Designing a minibinder for a bacterial SHSP domain-containing protein

Target sequence, possibly one domain of the protein: MILNFNQFENQNFFNGNPSDTFKDLGKQVFNYFSTPSFVTNIYETDELYYLEAELAGVNKEDISIDFNNNTLTIQATRSAKYKSEQLILDERNFESLMRQFDFEAVDKQHITASFENGLLTITLPKIKPSNETTSSTSIPIS

Starting binder, 64 residues: DIYLEMQLLRALEIFKNRLIAYARAIWNARKRGDHERAEYLSRRSDDSYIMMGMVYAEFMRRAQ

This is the structural model for those sequences.
Amino acid sequence: MILNFNQFENQNFFNGNPSDTFKDLGKQVFNYFSTPSFVTNIYETDELYYLEAELAGVNKEDISIDFNNNTLTIQATRSAKYKSEQLILDERNFESLMRQFDFEAVDKQHITASFENGLLTITLPKIKPSNETTSSTSIPIS
Amino acid sequence: DIYLEMQLLRALEIFKNRLIAYARAIWNARKRGDHERAEYLSRRSDDSYIMMGMVYAEFMRRAQ
């Protein structure tokens, strides 16, 4: 087995809610063992997550973006010009393209997305970290 | 144990194909406005992720 199975030991693998733990593990296993439907980069700053997904040949109206329960789901359909019987080299993914990504503390009401030149970009702002209220809250005068 | 690894890889392939099929079915249901079916299929998809995690965890337990 070429996977590093020991990576999960320090994450309290069997502590807490077992169903959520197994689901998170299942998603990590799926991502590791699956050939991605489309390649994706994700960047993180203190204020946001920024995602870039390559969806060349997909029409904007055939892309679906959903954010639910801290999971971003990107789905798309890419149509083939010819029937599958005429396919003699199959390196592009057609039909159902899908990826899911988990995020923490996302302000889902302010997620934005754009699709230009075959590149889907999504900005997921973070909910402000705790304690930023100290900069905006009136301080009692002693 | 090579037999245990072969069983794991076969199970992962089954769950992978199932999860891809669920994603397509969910998208089609949402596109036609059938939100009740989309929610049902989403729960089935979550169950498949859970099972995939459980299978992997059992493999890790036995591989020790």

All structures and changes in binding described here come from prediction rather than measurement.

Variant 1. Problem: The starting design has no reliable placement on the target, so its Lys16, in the first helix, has no known partners. Evaluate how K16N affects this binder. Solution: It probably underperforms the starting design, which remains the best design so far. The placement stays uncertain, so contacts cannot explain the loss. Asparagine is shorter than lysine, uncharged and less suited to a helix, and any of these differences could matter.

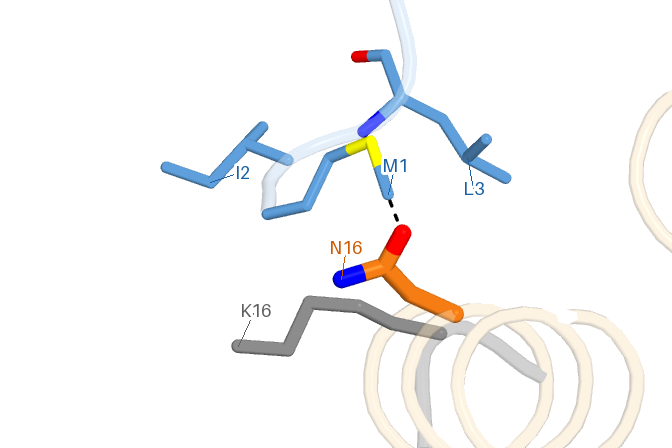
K16N near target Met1, Ile2 and Leu3, with the old binder laid onto the new pose, the old side chain in gray, the new one in orange and target residues in blue. Throughout, dashed lines are the polar contacts of just the one model drawn; only those that persist from model to model count as bonds in the text.

Variant 2. Problem: Binder Met52 lies in the second helix, its contacts unknown. Rate M52Q: helps, hurts, or neutral? Solution: It is predicted to hurt. No trustworthy complex emerges. Glutamine is about as long as methionine but ends in a polar amide, which suggests that nonpolar character matters here.

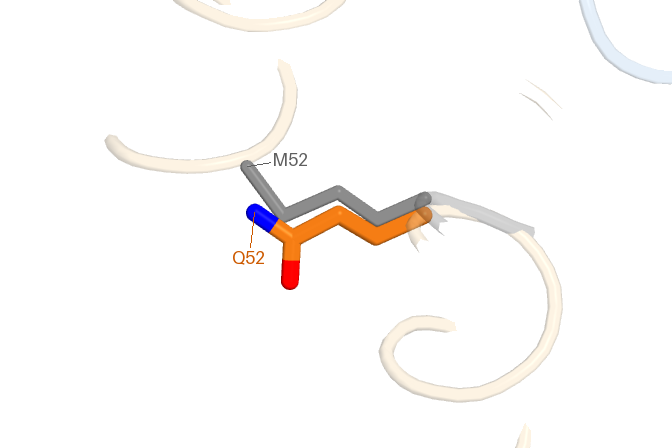
M52Q, with the old binder laid onto the new pose and no target residue close enough to draw.

Variant 3. Problem: Binder Tyr49 and Ile50 are neighbors in the second helix, neither with an established partner. Is there any binding penalty from Y49H/I50D? Solution: Yes, a penalty is predicted. The pose remains unresolved. Both mutations reduce hydrophobic surface, and aspartate adds a charge that is costly to bury, but their effects cannot be separated.

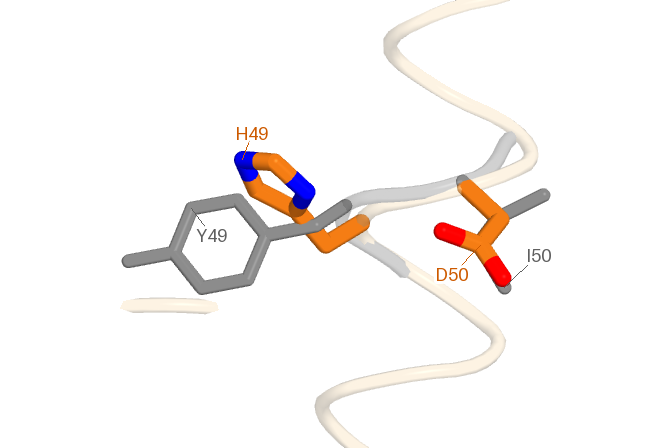
Y49H/I50D, with the old binder laid onto the new pose and no target residue within drawing range.

Variant 4. Problem: What binder Lys16 touches is still unknown. Please say whether K16L tends to improve or spoil binding. Solution: In the model, it tends to spoil it, again without a dependable pose. Leucine suits helices well, so poor helix formation is unlikely to explain both this result and K16N. Both do remove lysine's reach and positive charge.

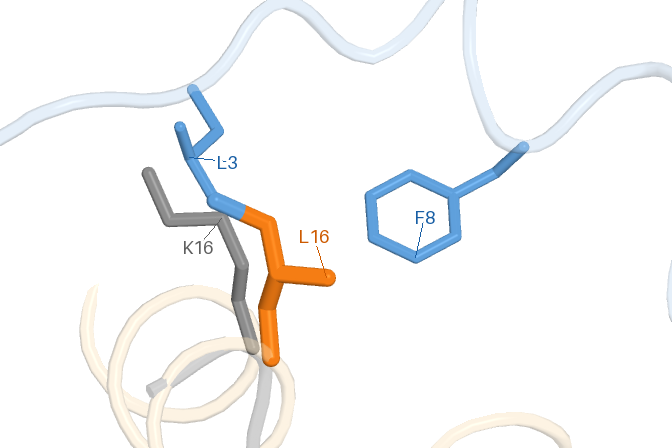
K16L near target Leu3 and Phe8, with the old binder laid onto the new pose.

Variant 5. Problem: Neither Lys16 nor Tyr49 of the binder has assignable contacts. Evaluate K16E/Y49F against the best design so far. Solution: It probably underperforms, and its placement is unclear. One mutation reverses a charge and the other removes a hydroxyl. The earlier losses at position 16 cast suspicion on the glutamate, though this pair alone cannot settle the matter.

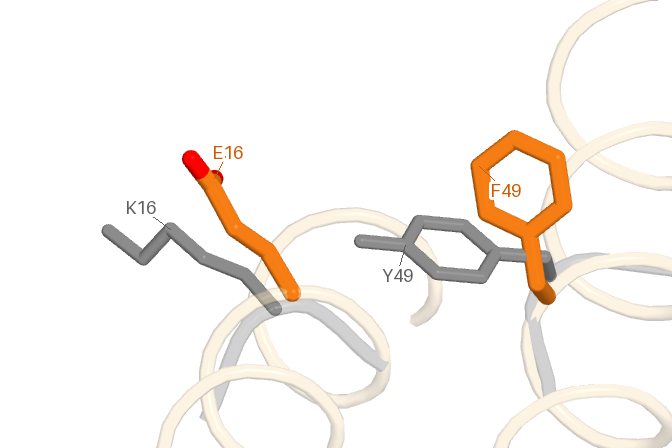
K16E/Y49F, with the old binder laid onto the new pose and no target residue near enough to show.

Variant 6. Problem: Binder Tyr49 and Met54 both belong to the second helix, with partners undetermined. Rate Y49R/M54E: helps, hurts, or neutral? Solution: The prediction is that it hurts. There is no credible pose to inspect. Two largely hydrophobic side chains become charged, which could discourage burial against the target, but either might be responsible.

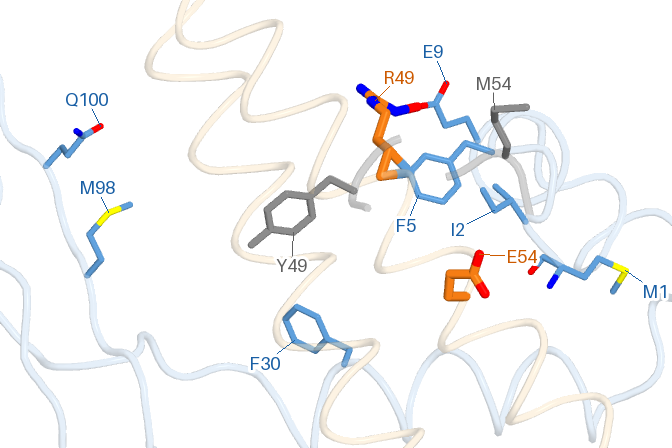
Y49R/M54E with target Met1, Ile2, Phe5, Glu9, Phe30, Met98 and Gln100.

Variant 7. Problem: Binder Arg30 sits late in the first helix and has no known contacts. Does R30S carry a binding penalty? Solution: None is predicted, and no bonus either, so it is not kept. The pose is still uncertain. Losing a long, charged side chain with so little effect suggests that the design does not depend on it at this stage.

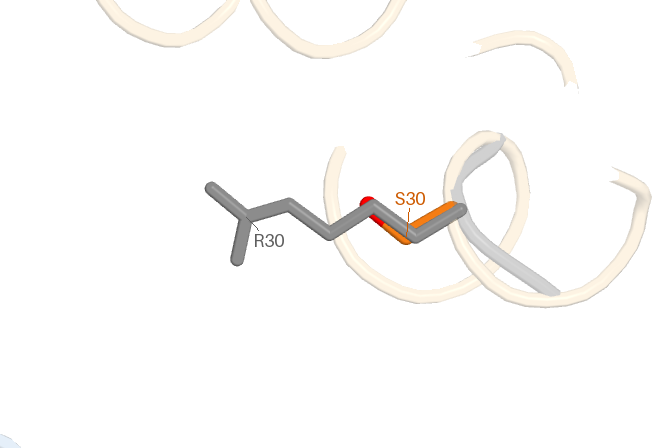
R30S, with the old binder laid onto the new pose and no target residue close enough to draw.

Variant 8. Problem: Binder Met52 and Gly53, in the second helix, have no defined partners. Would you expect M52R/G53F to improve or spoil binding? Solution: It is expected to spoil it, and the complex stays ill defined. Arginine, like glutamine before it, makes position 52 polar, while phenylalanine needs far more room than glycine. Either could account for the loss.

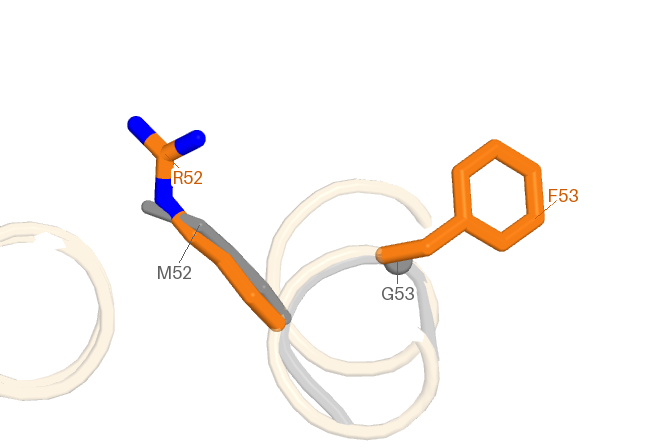
M52R/G53F, with the old binder laid onto the new pose and no target residue within drawing range.

Variant 9. Problem: The contacts of binder Leu19 and Arg24, in the first helix, are unknown. Evaluate L19I/R24L against the best design so far. Solution: It probably performs about the same and is set aside. No firm pose appears. Isoleucine preserves leucine's size and hydrophobicity, whereas R24L removes a charge. Both may be tolerated, or their effects may cancel.

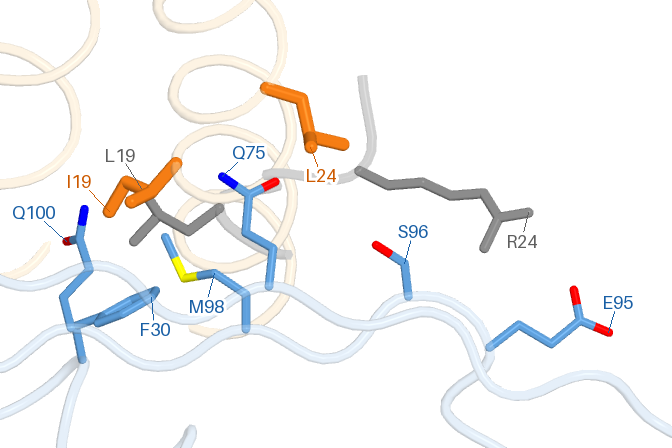
L19I/R24L with target Phe30, Gln75, Glu95, Ser96, Met98 and Gln100.

Variant 10. Problem: Binder Met54 still lacks an identifiable partner. Rate M54K: helps, hurts, or neutral? Solution: It hurts, according to the prediction, and the placement remains doubtful. Lysine is long and flexible like methionine, but charged. Together with the earlier variant containing M54E, this suggests that the position prefers a nonpolar side chain.

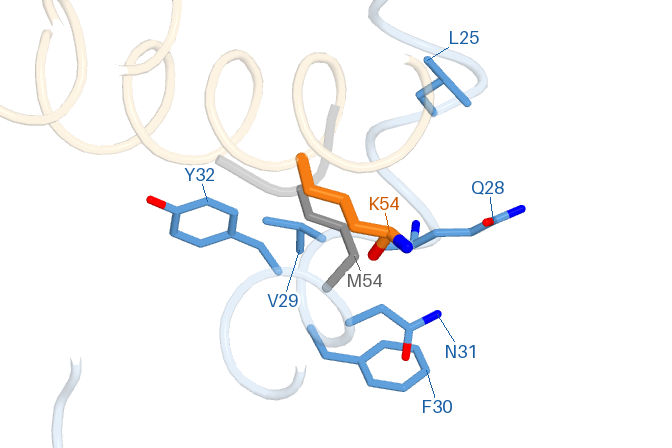
M54K near target Leu25, Gln28, Val29, Phe30, Asn31 and Tyr32, with the old binder laid onto the new pose.

Variant 11. Problem: Binder Tyr49, its contacts unresolved, now changes alone. Is there any binding penalty from Y49F? Solution: Neither a penalty nor a bonus is predicted, so tyrosine stays. Although the pose is unsettled, the hydroxyl appears dispensable when the ring remains. This also points to K16E as the likely cause of the loss in variant 5.

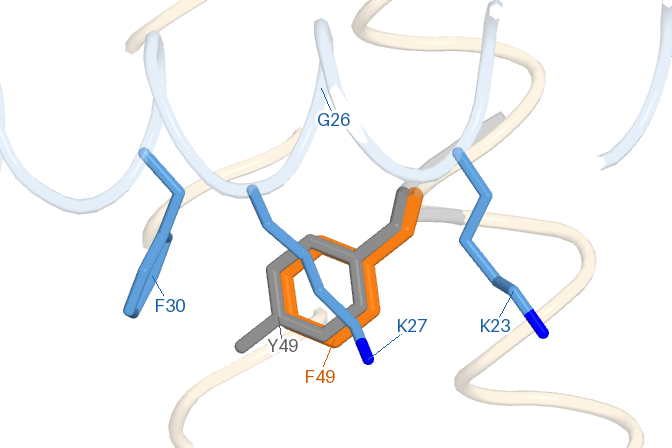
Y49F near target Lys23, Gly26, Lys27 and Phe30, with the old binder laid onto the new pose.

Variant 12. Problem: Binder Glu5 lies in a loop near the start of the chain, with no known partner. Please say whether E5A tends to improve or spoil binding. Solution: It seems to do neither in the model and is not kept. The pose remains unreliable, and this acidic side chain probably contributes little.

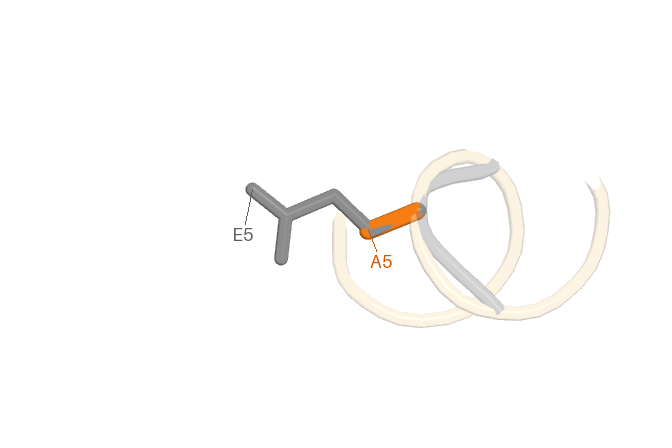
E5A, with the old binder laid onto the new pose and no target residue near enough to show.

Variant 13. Problem: Binder Tyr56 sits toward the end of the second helix, its contacts undetermined. Evaluate Y56H against the best design so far. Solution: It probably underperforms. No dependable structure shows why, but histidine's smaller, more polar ring may offer too little hydrophobic surface.

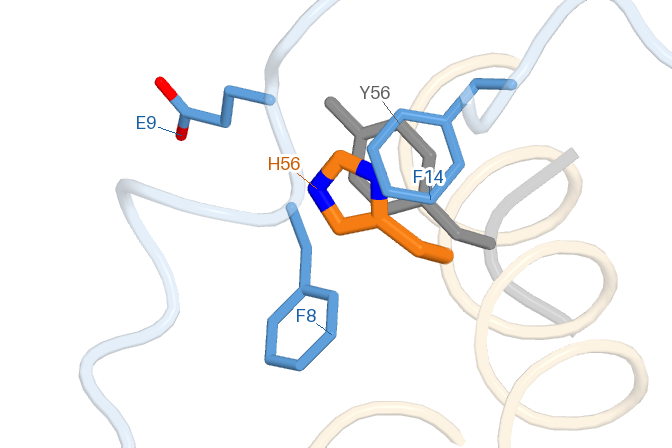
Y56H near target Phe8, Glu9 and Phe14, with the old binder laid onto the new pose.

Variant 14. Problem: Binder Ala57, also in the second helix, has no established contacts. Rate A57F: helps, hurts, or neutral? Solution: It is predicted to help, and this variant becomes the best design so far. The binder now has a credible pose, with Phe57 nestled against target Phe13, Phe14 and Phe22. A large aromatic ring can reach into this hydrophobic cluster as alanine's methyl group cannot, which probably anchors the helix.

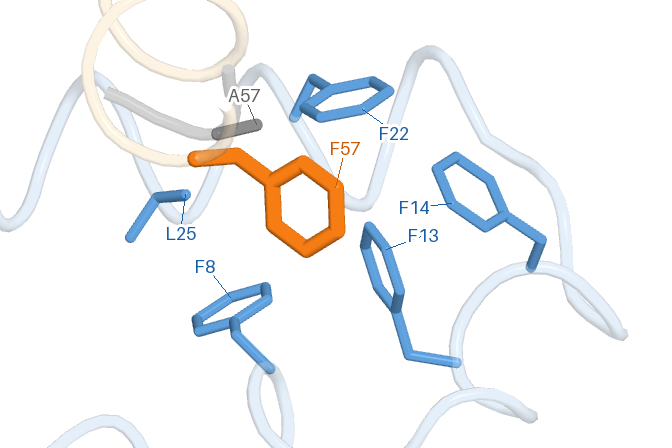
A57F with target Phe8, Phe13, Phe14, Phe22 and Leu25.

Variant 15. Problem: In the design carrying A57F, binder Asp46 rests against target Lys23 and forms a salt bridge with it. Binder Gly53, along the same second helix, just grazes target Phe22, Leu25 and Gly26. Is there any binding penalty from D46N/G53T? Solution: Yes, a large one is predicted, and the pose becomes uncertain again. Neutral asparagine cannot form the salt bridge, and branched threonine may crowd a spot where glycine lets the helix approach closely. Crowding would also fit the variant containing G53F, but neither mutation here is tested alone.

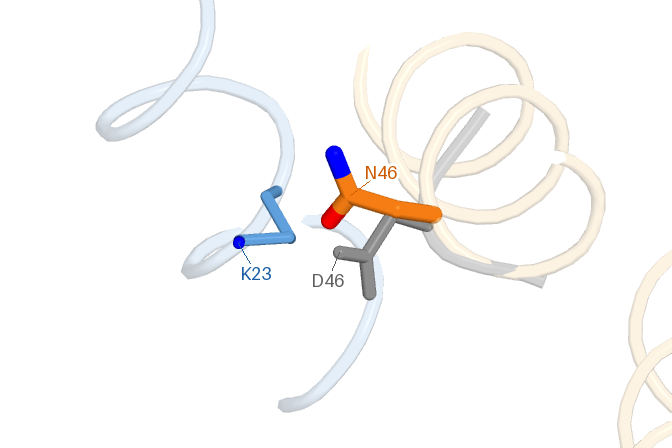
D46N beside target Lys23, with the variant laid onto the earlier design's pose.

Variant 16. Problem: Binder Tyr49 lies against target Lys23, Lys27 and Phe30 and hydrogen bonds to target Gln100. Would you expect Y49A to improve or spoil binding? Solution: It is expected to spoil it, and the binder no longer settles reliably. Alanine gives up both the ring and the hydroxyl. Since Y49F was about neutral in the starting design, the likelier cause is losing the ring, which can cover phenylalanine and the hydrocarbon stems of lysines.

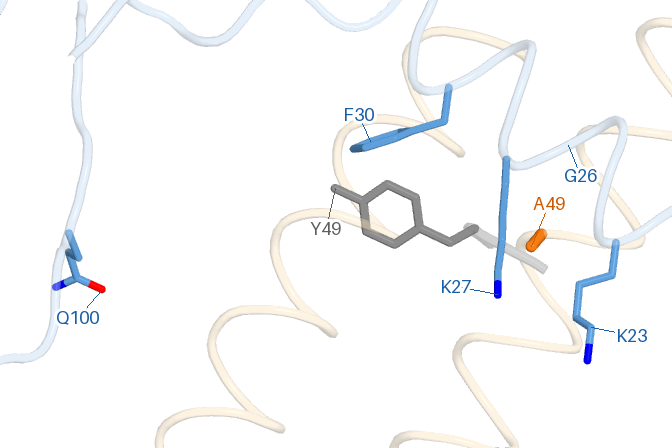
Y49A with target Lys23, Gly26, Lys27, Phe30 and Gln100.

Variant 17. Problem: Binder Trp27, in the first helix, leans on Ser64 in a target strand. Evaluate W27H against the best design so far. Solution: It probably outperforms it by a wide margin and is carried forward alongside A57F. His27 still touches target Ser64, and it also contacts and hydrogen bonds to target Asp66. The backbone of binder Ala23 gains a hydrogen bond to target Gln75, while binder Phe57 loses contact with target Phe13 and Phe14. A compact, polar ring likely suits this polar surface better than bulky tryptophan and may let the helix seat differently.

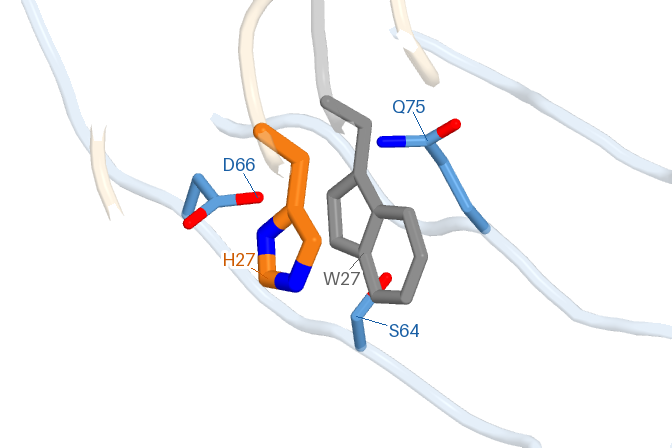
W27H with target Ser64, Asp66 and Gln75.

Variant 18. Problem: Binder Glu13, in the first helix, makes no consistent contact with the target. Rate E13M: helps, hurts, or neutral? Solution: It is predicted to be neutral and is not kept. Met13 finds no steady partner either, so its hydrophobic surface presumably has nothing to bury against.

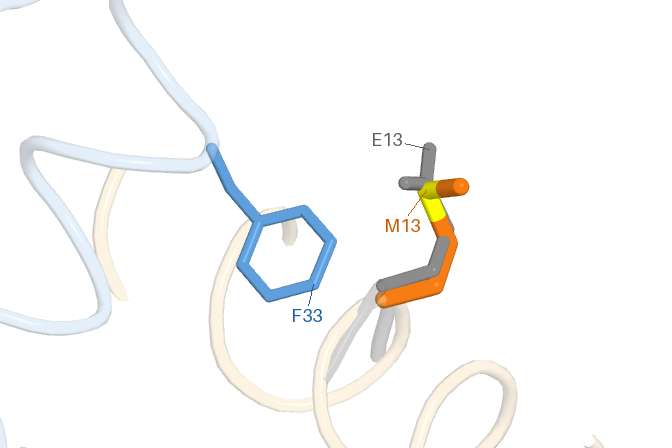
E13M with target Phe33.

Variant 19. Problem: Binder Gln7, in the opening loop, and Asp47, in the second helix, both lack lasting target contacts. Is there any binding penalty from Q7P/D47N? Solution: None; a bonus is predicted, and both mutations are kept. Neither new residue steadily touches the target. Elsewhere, binder Lys16 gains a hydrogen bond to the backbone of target Thr35, and binder His27 loses contact with target Ser64. Proline may stiffen the loop and asparagine removes a negative charge, so the benefit may be indirect. The contacts do not reveal which mutation matters.

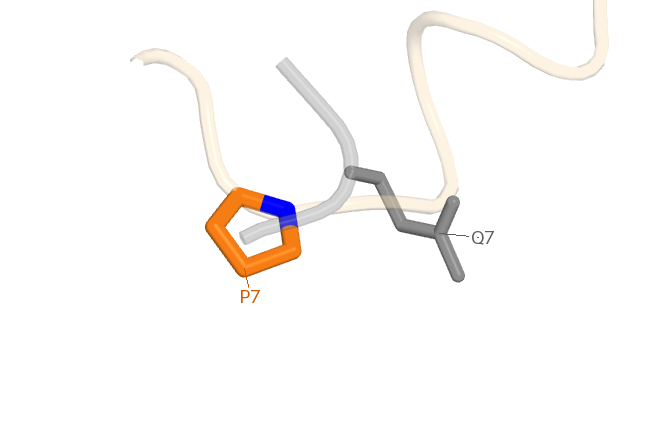
Q7P/D47N, with no target residue close enough to draw.

The best design overall combines Q7P/W27H/D47N/A57F. It is predicted to bind far better than the starting design, with a well-defined modelled interface.

Final binder: DIYLEMPLLRALEIFKNRLIAYARAIHNARKRGDHERAEYLSRRSDNSYIMMGMVYFEFMRRAQ

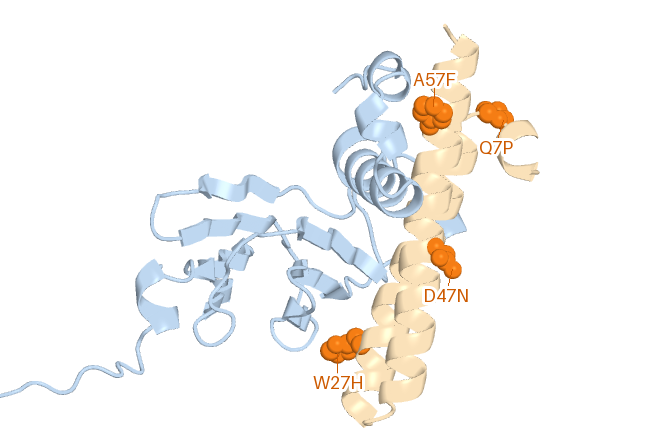
The whole final complex, with the target in pale blue, the binder in pale orange and side chains that differ from the start as orange spheres.

The predictions favor a broad hydrophobic face against the target's helices. On the binder's second helix, aromatic Phe57 meets target Phe8 and Phe22, and Tyr56 covers target Leu25, Val29 and Phe33. Binder Met52 lies on target Val29 and Phe30, and binder Met54 on target Phe22. Binder position 49 appears to need a large aromatic ring, which contacts target Lys27, Phe30 and Gln100. From the first helix, Leu12 and Leu19 extend this face over target Val29 and Phe30, while Ile20 and Ala23 reach Met98 on a target strand.

Around this face, the predictions favor matched polar groups. Binder position 27 does better with a compact hydrogen-bonding histidine beside target Asp66 than with tryptophan. Binder position 16 favors lysine, whose stem lies on target Phe30 and whose amine can reach the Thr35 backbone. The binder backbone at positions 23 and 24 hydrogen bonds to target Gln75. Acidic Asp46 opposite target Lys23 and tiny Gly53 both look worth preserving in the binder, although each was changed only in combination.

The predictions argue against polar or charged replacements at binder positions 52, 54 and 56, against stripping the ring from position 49, and against exchanging Lys16 for asparagine, leucine or glutamate.